# Tuning an antibody against ribosomal protein uL13

The target was large ribosomal subunit protein uL13: MKIIDGKNAVLGRLASYAAKEALKGEDIVILNCEQVIITGNKRDIRETFESKRRRVGSGQKGPKHSRTADKIVKRTIRGMLPNHRKGRGKIALKKINCFIGIPKEFEKRKKISGKREKKTKFISVKEISK

The starting binder was an antibody Fv, with heavy and light variable domains: VH: QVQLVQSGAEVKKPGASVKVSCKASGYTFTKYLIQWVRQAPGQGLEWMGEIFPLFGETEYTENFKDRVTMTRDTSTSTVYMELSSLRSEDTAVYYCARQDISKGGYLTFDVWGQGTLVTVSS VL: DIQMTQSPSSLSASVGDRVTITCGASENIGDDLNWYQQKPGKAPKLLIYGADNLEDGVPSRFSGSGSGTDFTLTISSLQPEDFATYYCQNTKLFPITFGQGTKVEIK

Residues are numbered sequentially along each chain, not by an antibody scheme. All structures and effects on binding here came from computational prediction, not measurement.

The site combined a greasy patch around target Leu11, Phe49 and Met80 with positively charged side chains, including Arg13, Lys20, Lys24 and Arg116. The heavy chain's CDR-H2 loop covered the patch and reached the strand at target Ile38 and Thr39. CDR-H3 and the light chain met the helix bearing target Tyr17 and Lys24.

## Round 1: light Phe94 to glutamine

The first mutation put glutamine in place of light Phe94, a CDR-L3 residue resting against target Arg13 and Arg116. Once it was introduced, the antibody became a far weaker binder in the prediction, with no reliable placement on the target. Aromatic rings pair well with arginine, and glutamine probably could not replace that broad, flat surface.

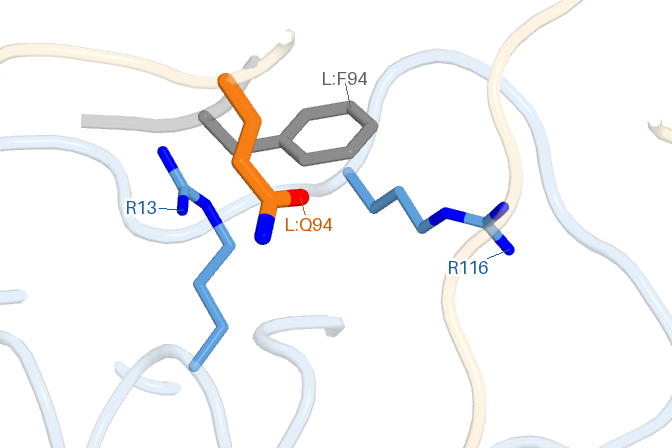
Glutamine in place of light Phe94 near target Arg13 and Arg116, with the old side chain gray, the new one orange and target residues blue. The close-ups each come from a single predicted structure, whose polar contacts are dashed; the text counts only contacts that most of the models share.

## Round 2: heavy Glu57 to glutamine

Heavy Glu57, in CDR-H2, touched target Val10, Leu11, Ile38 and Thr39 and hydrogen-bonded to the backbone of Leu11 and Gly12. With glutamine in its place, predicted binding fell sharply. The model could not settle on a complex. Glutamine has nearly the same shape but no charge, suggesting that this stretch of backbone preferred a carboxylate.

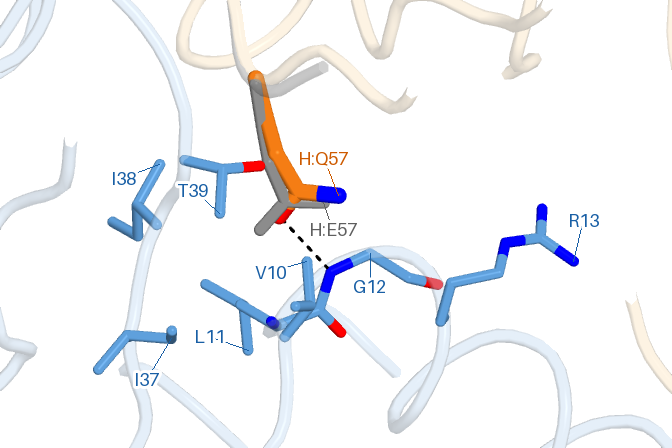
Glutamine in place of heavy Glu57, with target Val10 to Arg13 and Ile37 to Thr39.

## Round 3: heavy Glu59 to threonine

Next came threonine in place of heavy Glu59, a CDR-H2 residue that touched target Val10 and formed a salt bridge with Arg116. The model said this left the interface about as strong, and the starting design stayed. Threonine leaned on target Glu117 instead, while heavy Gln99 lost its hydrogen bond to target Arg13. The salt bridge was apparently dispensable.

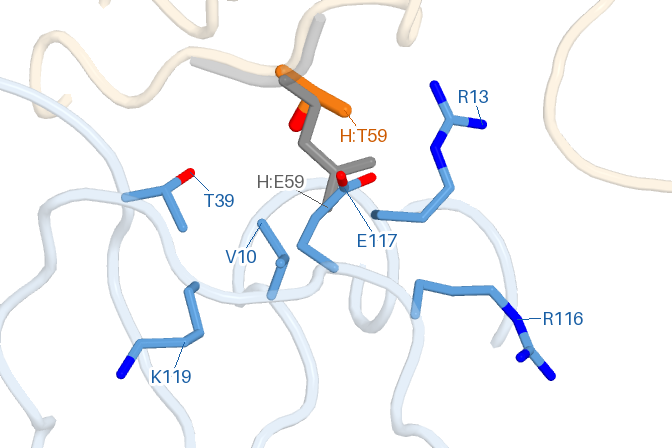
Threonine in place of heavy Glu59, near target Val10, Arg116 and Glu117.

## Round 4: light Leu93 to histidine

Light Leu93, in CDR-L3, lay against target Tyr17. With histidine in its place, the computed result was a gain in binding, and this became the best design so far. Histidine made no lasting contact with the target, so its own interactions did not explain the gain. Light Asp32 no longer sat close to target Glu21, which may have eased a repulsion.

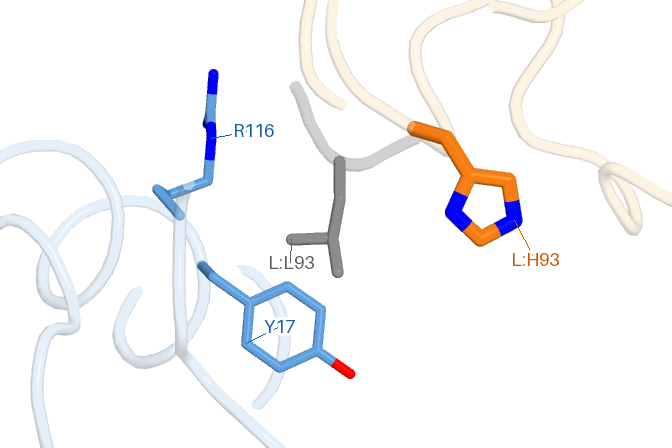
Histidine in place of light Leu93, with target Tyr17 and Arg116.

## Round 5: heavy Glu57 to aspartate

Aspartate in place of heavy Glu57 shortened the side chain that reached the backbone of target Leu11 and Gly12. Grafting it onto the best design so far improved the predicted grip, and it was kept.

Aspartate held on to target Val10, Ile38, Thr39 and the Gly12 hydrogen bond, but let go of Leu11. Heavy Thr58 lost its backbone-to-backbone bond with target Thr39. Meanwhile heavy Leu33, Glu59 and Ile101 gained packing against target Met80, Arg116 and Leu23, respectively. A shorter acid may have preserved the anchor while letting the loops settle more snugly.

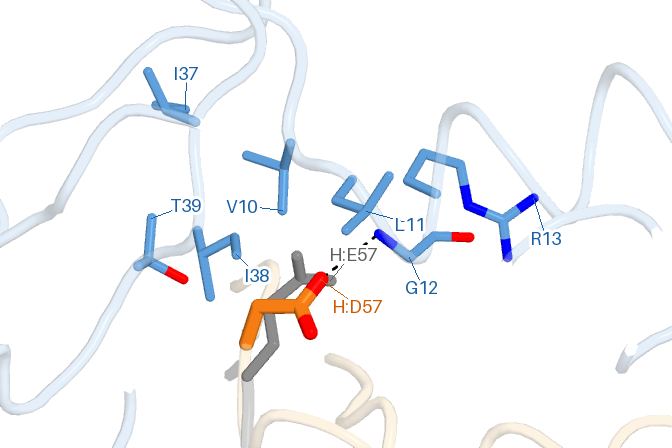
Aspartate in place of heavy Glu57, with target Val10, Leu11, Gly12, Ile38 and Thr39.

## Round 6: heavy Asp57 to serine

Serine then went in place of heavy Asp57, which was hydrogen-bonded to target Gly12. After this mutation, the antibody was expected to bind far more loosely, and no trustworthy complex emerged. Like glutamine, serine is polar but neutral, which again pointed to the carboxylate.

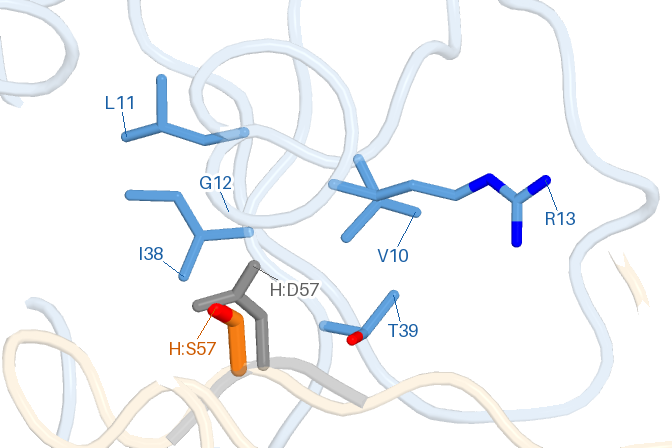
Serine in place of heavy Asp57, near target Val10, Gly12, Ile38 and Thr39.

## Round 7: heavy Glu59 to arginine

Heavy Glu59 now touched target Val10, Arg13 and Arg116, still forming its salt bridge with the last. Once arginine took its place, the antibody became a weaker predicted binder. The new side chain packed against target Arg13 but brought positive charge close to both arginines. Since neutral threonine had been tolerated, repulsion was a likelier cause than the missing salt bridge.

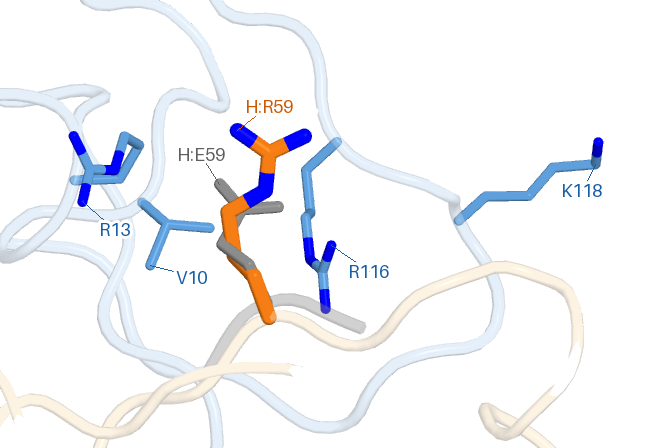
Arginine in place of heavy Glu59, with target Val10, Arg13, Arg116 and Lys118.

## Round 8: heavy Gly56 to serine

Heavy Gly56, in CDR-H2, only grazed target Thr39. With serine in its place, modelled binding fell steeply. Serine grazed the same residue, so contacts offered no explanation. Glycine allows backbone angles that other residues resist, and the loop may have needed them.

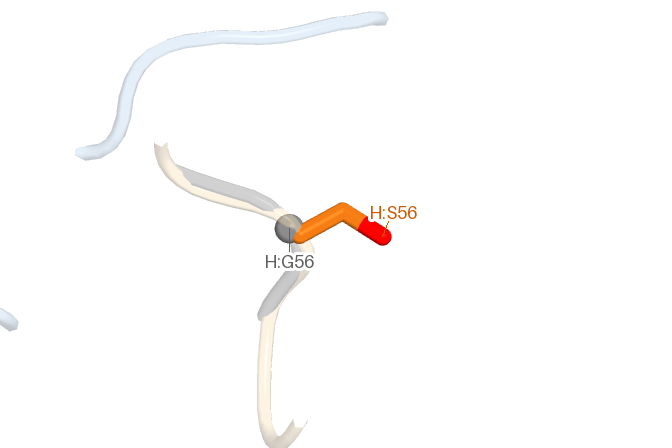
Serine in place of heavy Gly56, with no target residue near enough to draw.

## Round 9: heavy Ile101 to tryptophan

This round put tryptophan in place of heavy Ile101, a CDR-H3 residue nestled against target Ala19, Lys20 and Leu23. The model said it greatly weakened the interface and could not dock the variant with confidence. The large double ring probably did not fit where isoleucine met the helix.

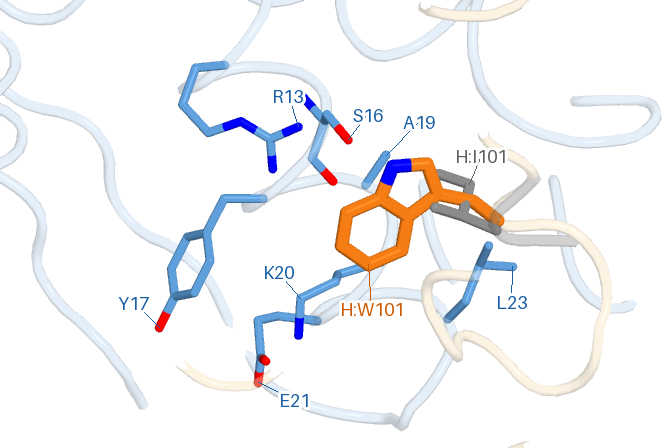
Tryptophan in place of heavy Ile101, overlaid on the earlier design's pose, near target Ala19, Lys20 and Leu23.

## Round 10: heavy Phe52 to tyrosine

Heavy Phe52, in CDR-H2, lay against target Gly12, Thr76 and Met80. With tyrosine in its place, predicted binding was on a par with the best design so far, which was retained. Tyrosine touched the same residues, although heavy Phe55 lost contact with target Ile38. The ring seemed to do the work, with room for an added hydroxyl.

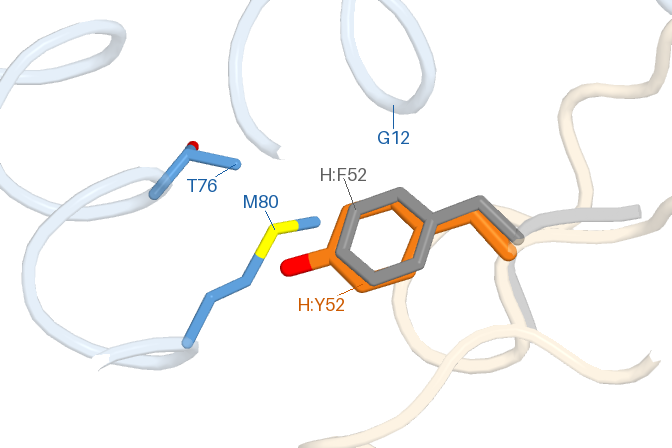
Tyrosine in place of heavy Phe52, with target Gly12, Thr76 and Met80.

## Round 11: heavy Leu33 to glutamine

Heavy Leu33, in CDR-H1, touched target Ser16 and Met80. Grafting glutamine into its place greatly loosened the predicted grip, leaving no dependable binding pose. A polar amide was probably a poor substitute beside the greasy methionine.

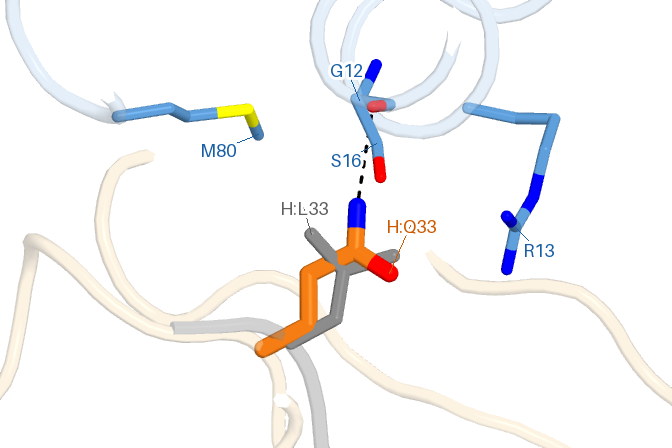
Glutamine in place of heavy Leu33, with target Gly12, Arg13, Ser16 and Met80.

## Round 12: light Pro95 to leucine

Light Pro95, in CDR-L3, had no consistent contact with the target. After leucine took its place, the antibody was predicted to bind more tightly, giving a new best design so far.

Leucine only brushed target Arg116, but neighbouring light Phe94 gained contacts with target Tyr17 and Gly114. Heavy Leu33 also shifted from target Met80 to Gly12. Removing proline's backbone constraint may have let the loop seat Phe94 more fully.

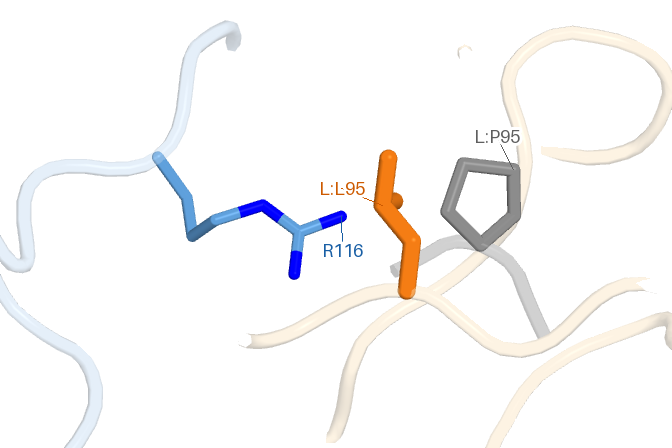
Leucine in place of light Pro95, with target Arg116.

## Round 13: heavy Asp57 to serine

Serine in place of heavy Asp57 was tried again, now alongside light Leu95. The aspartate still touched target Val10, Ile38 and Thr39 and bonded to Gly12. Once serine was introduced, the antibody became a far weaker predicted binder.

Serine kept only the Ile38 contact, and heavy Leu33 also lost target Gly12. Light Asp32 gained a salt bridge with target Lys20 but came close to Glu21. The missing carboxylate anchor again looked the likeliest cause.

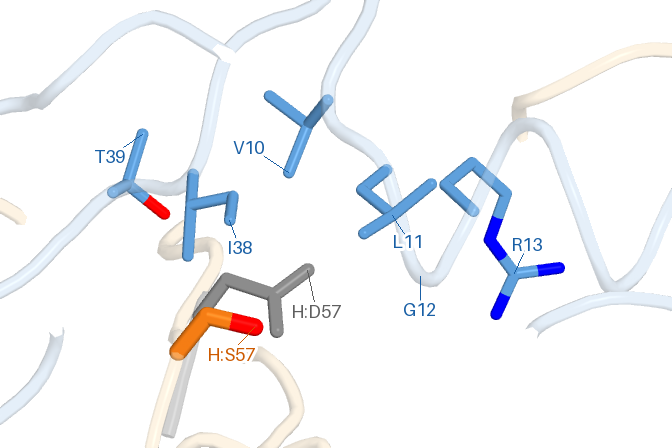
Serine in place of heavy Asp57, beside target Val10 to Arg13, Ile38 and Thr39.

## Round 14: heavy Phe52 to leucine

Heavy Phe52 still covered target Gly12, Thr76 and Met80. With leucine in its place, computed binding dropped sharply. Leucine no longer reached Thr76, and heavy Leu33 lost target Gly12. Light Asp32 changed contacts as in the previous round, and light Phe94 picked up target Leu14. Given tyrosine's result, this spot seemed to need an aromatic ring's reach and flatness, beyond simple greasiness.

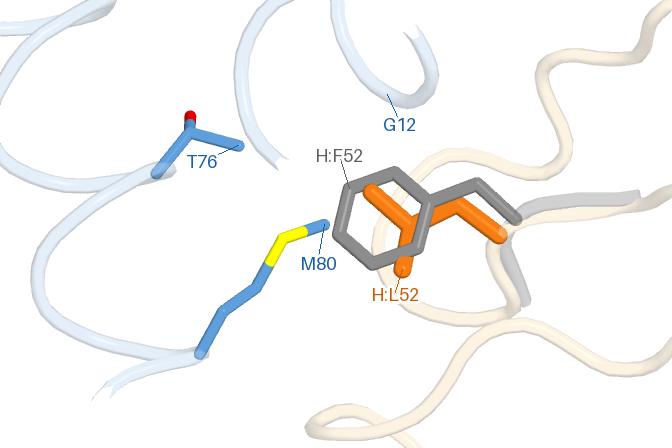
Leucine in place of heavy Phe52, with target Gly12, Thr76 and Met80.

## Round 15: heavy Tyr106 to arginine

Heavy Tyr106, in CDR-H3, rested on target Lys24. The model said arginine in its place left the interface about as strong, and the mutation was not kept. Arginine still packed on the lysine despite their like charges, and heavy framework Arg72 gained a salt bridge with target Asp44. That bridge, or the nearby light-chain aspartates, may have offset the repulsion.

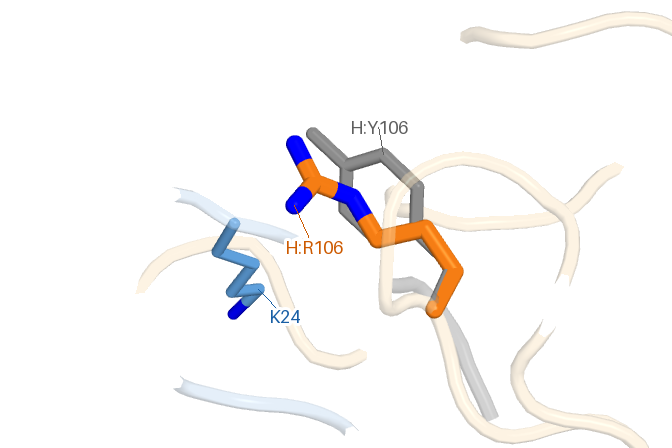
Arginine in place of heavy Tyr106, with target Lys24.

## Round 16: heavy Leu107 to tyrosine

Heavy Leu107, also in CDR-H3, touched target Lys20. With tyrosine in its place, predicted binding matched the best design so far, which stayed unchanged. Tyrosine kept that contact, added target Ser16 and hydrogen-bonded to the Tyr17 backbone, while heavy Ile101 gained target Met80. Why the extra contacts brought no clear benefit was not evident.

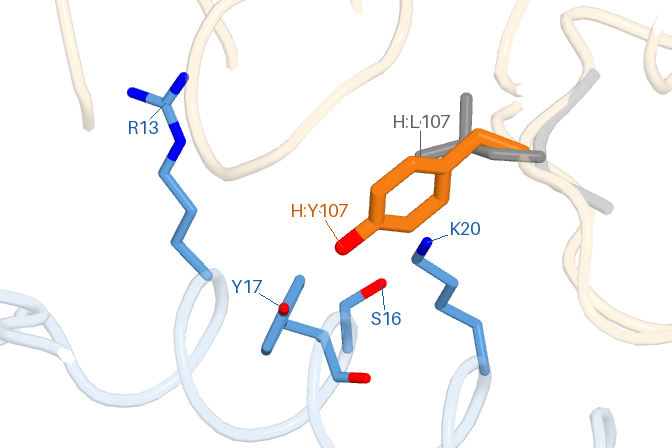
Tyrosine in place of heavy Leu107, with target Ser16, Tyr17 and Lys20.

## The best design

The best design carried aspartate in place of heavy Glu57, histidine in place of light Leu93 and leucine in place of light Pro95. It had a confidently modelled interface and was predicted to bind far better than the start.

Its sequence was: VH: QVQLVQSGAEVKKPGASVKVSCKASGYTFTKYLIQWVRQAPGQGLEWMGEIFPLFGDTEYTENFKDRVTMTRDTSTSTVYMELSSLRSEDTAVYYCARQDISKGGYLTFDVWGQGTLVTVSS VL: DIQMTQSPSSLSASVGDRVTITCGASENIGDDLNWYQQKPGKAPKLLIYGADNLEDGVPSRFSGSGSGTDFTLTISSLQPEDFATYYCQNTKHFLITFGQGTKVEIK

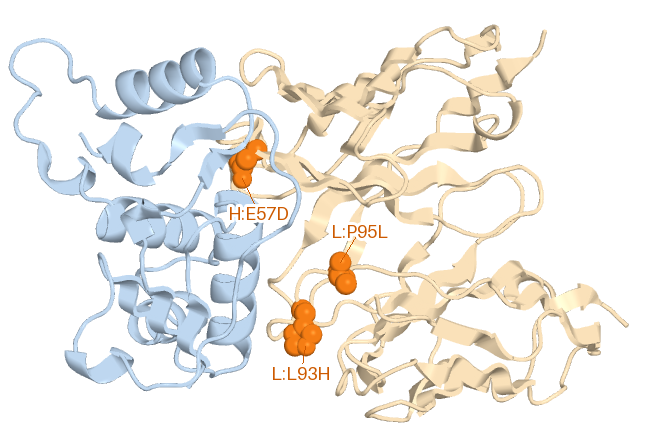
The final complex, with the target pale blue, the binder pale orange and side chains that differ from the start as orange spheres.

## What uL13 wants from a binder

The predictions favored a CDR-H2 with an acid at heavy 57, ideally aspartate, against the backbone of target Gly12. They also favored glycine at heavy 56 and an aromatic ring at heavy 52, over target Thr76 and Met80. Nonpolar leucine suited heavy 33, and compact isoleucine suited heavy 101.

On the light chain, they favored phenylalanine at 94 beside target Arg13, flanked by histidine and leucine, which seemed to help indirectly. Heavy 59, 106 and 107 each tolerated a substitution.

The changes to avoid, by these predictions, were neutral residues at heavy 57, serine at heavy 56, leucine at heavy 52, glutamine at heavy 33 or light 94, tryptophan's bulk at heavy 101, and positive charge at heavy 59 facing the target's arginines.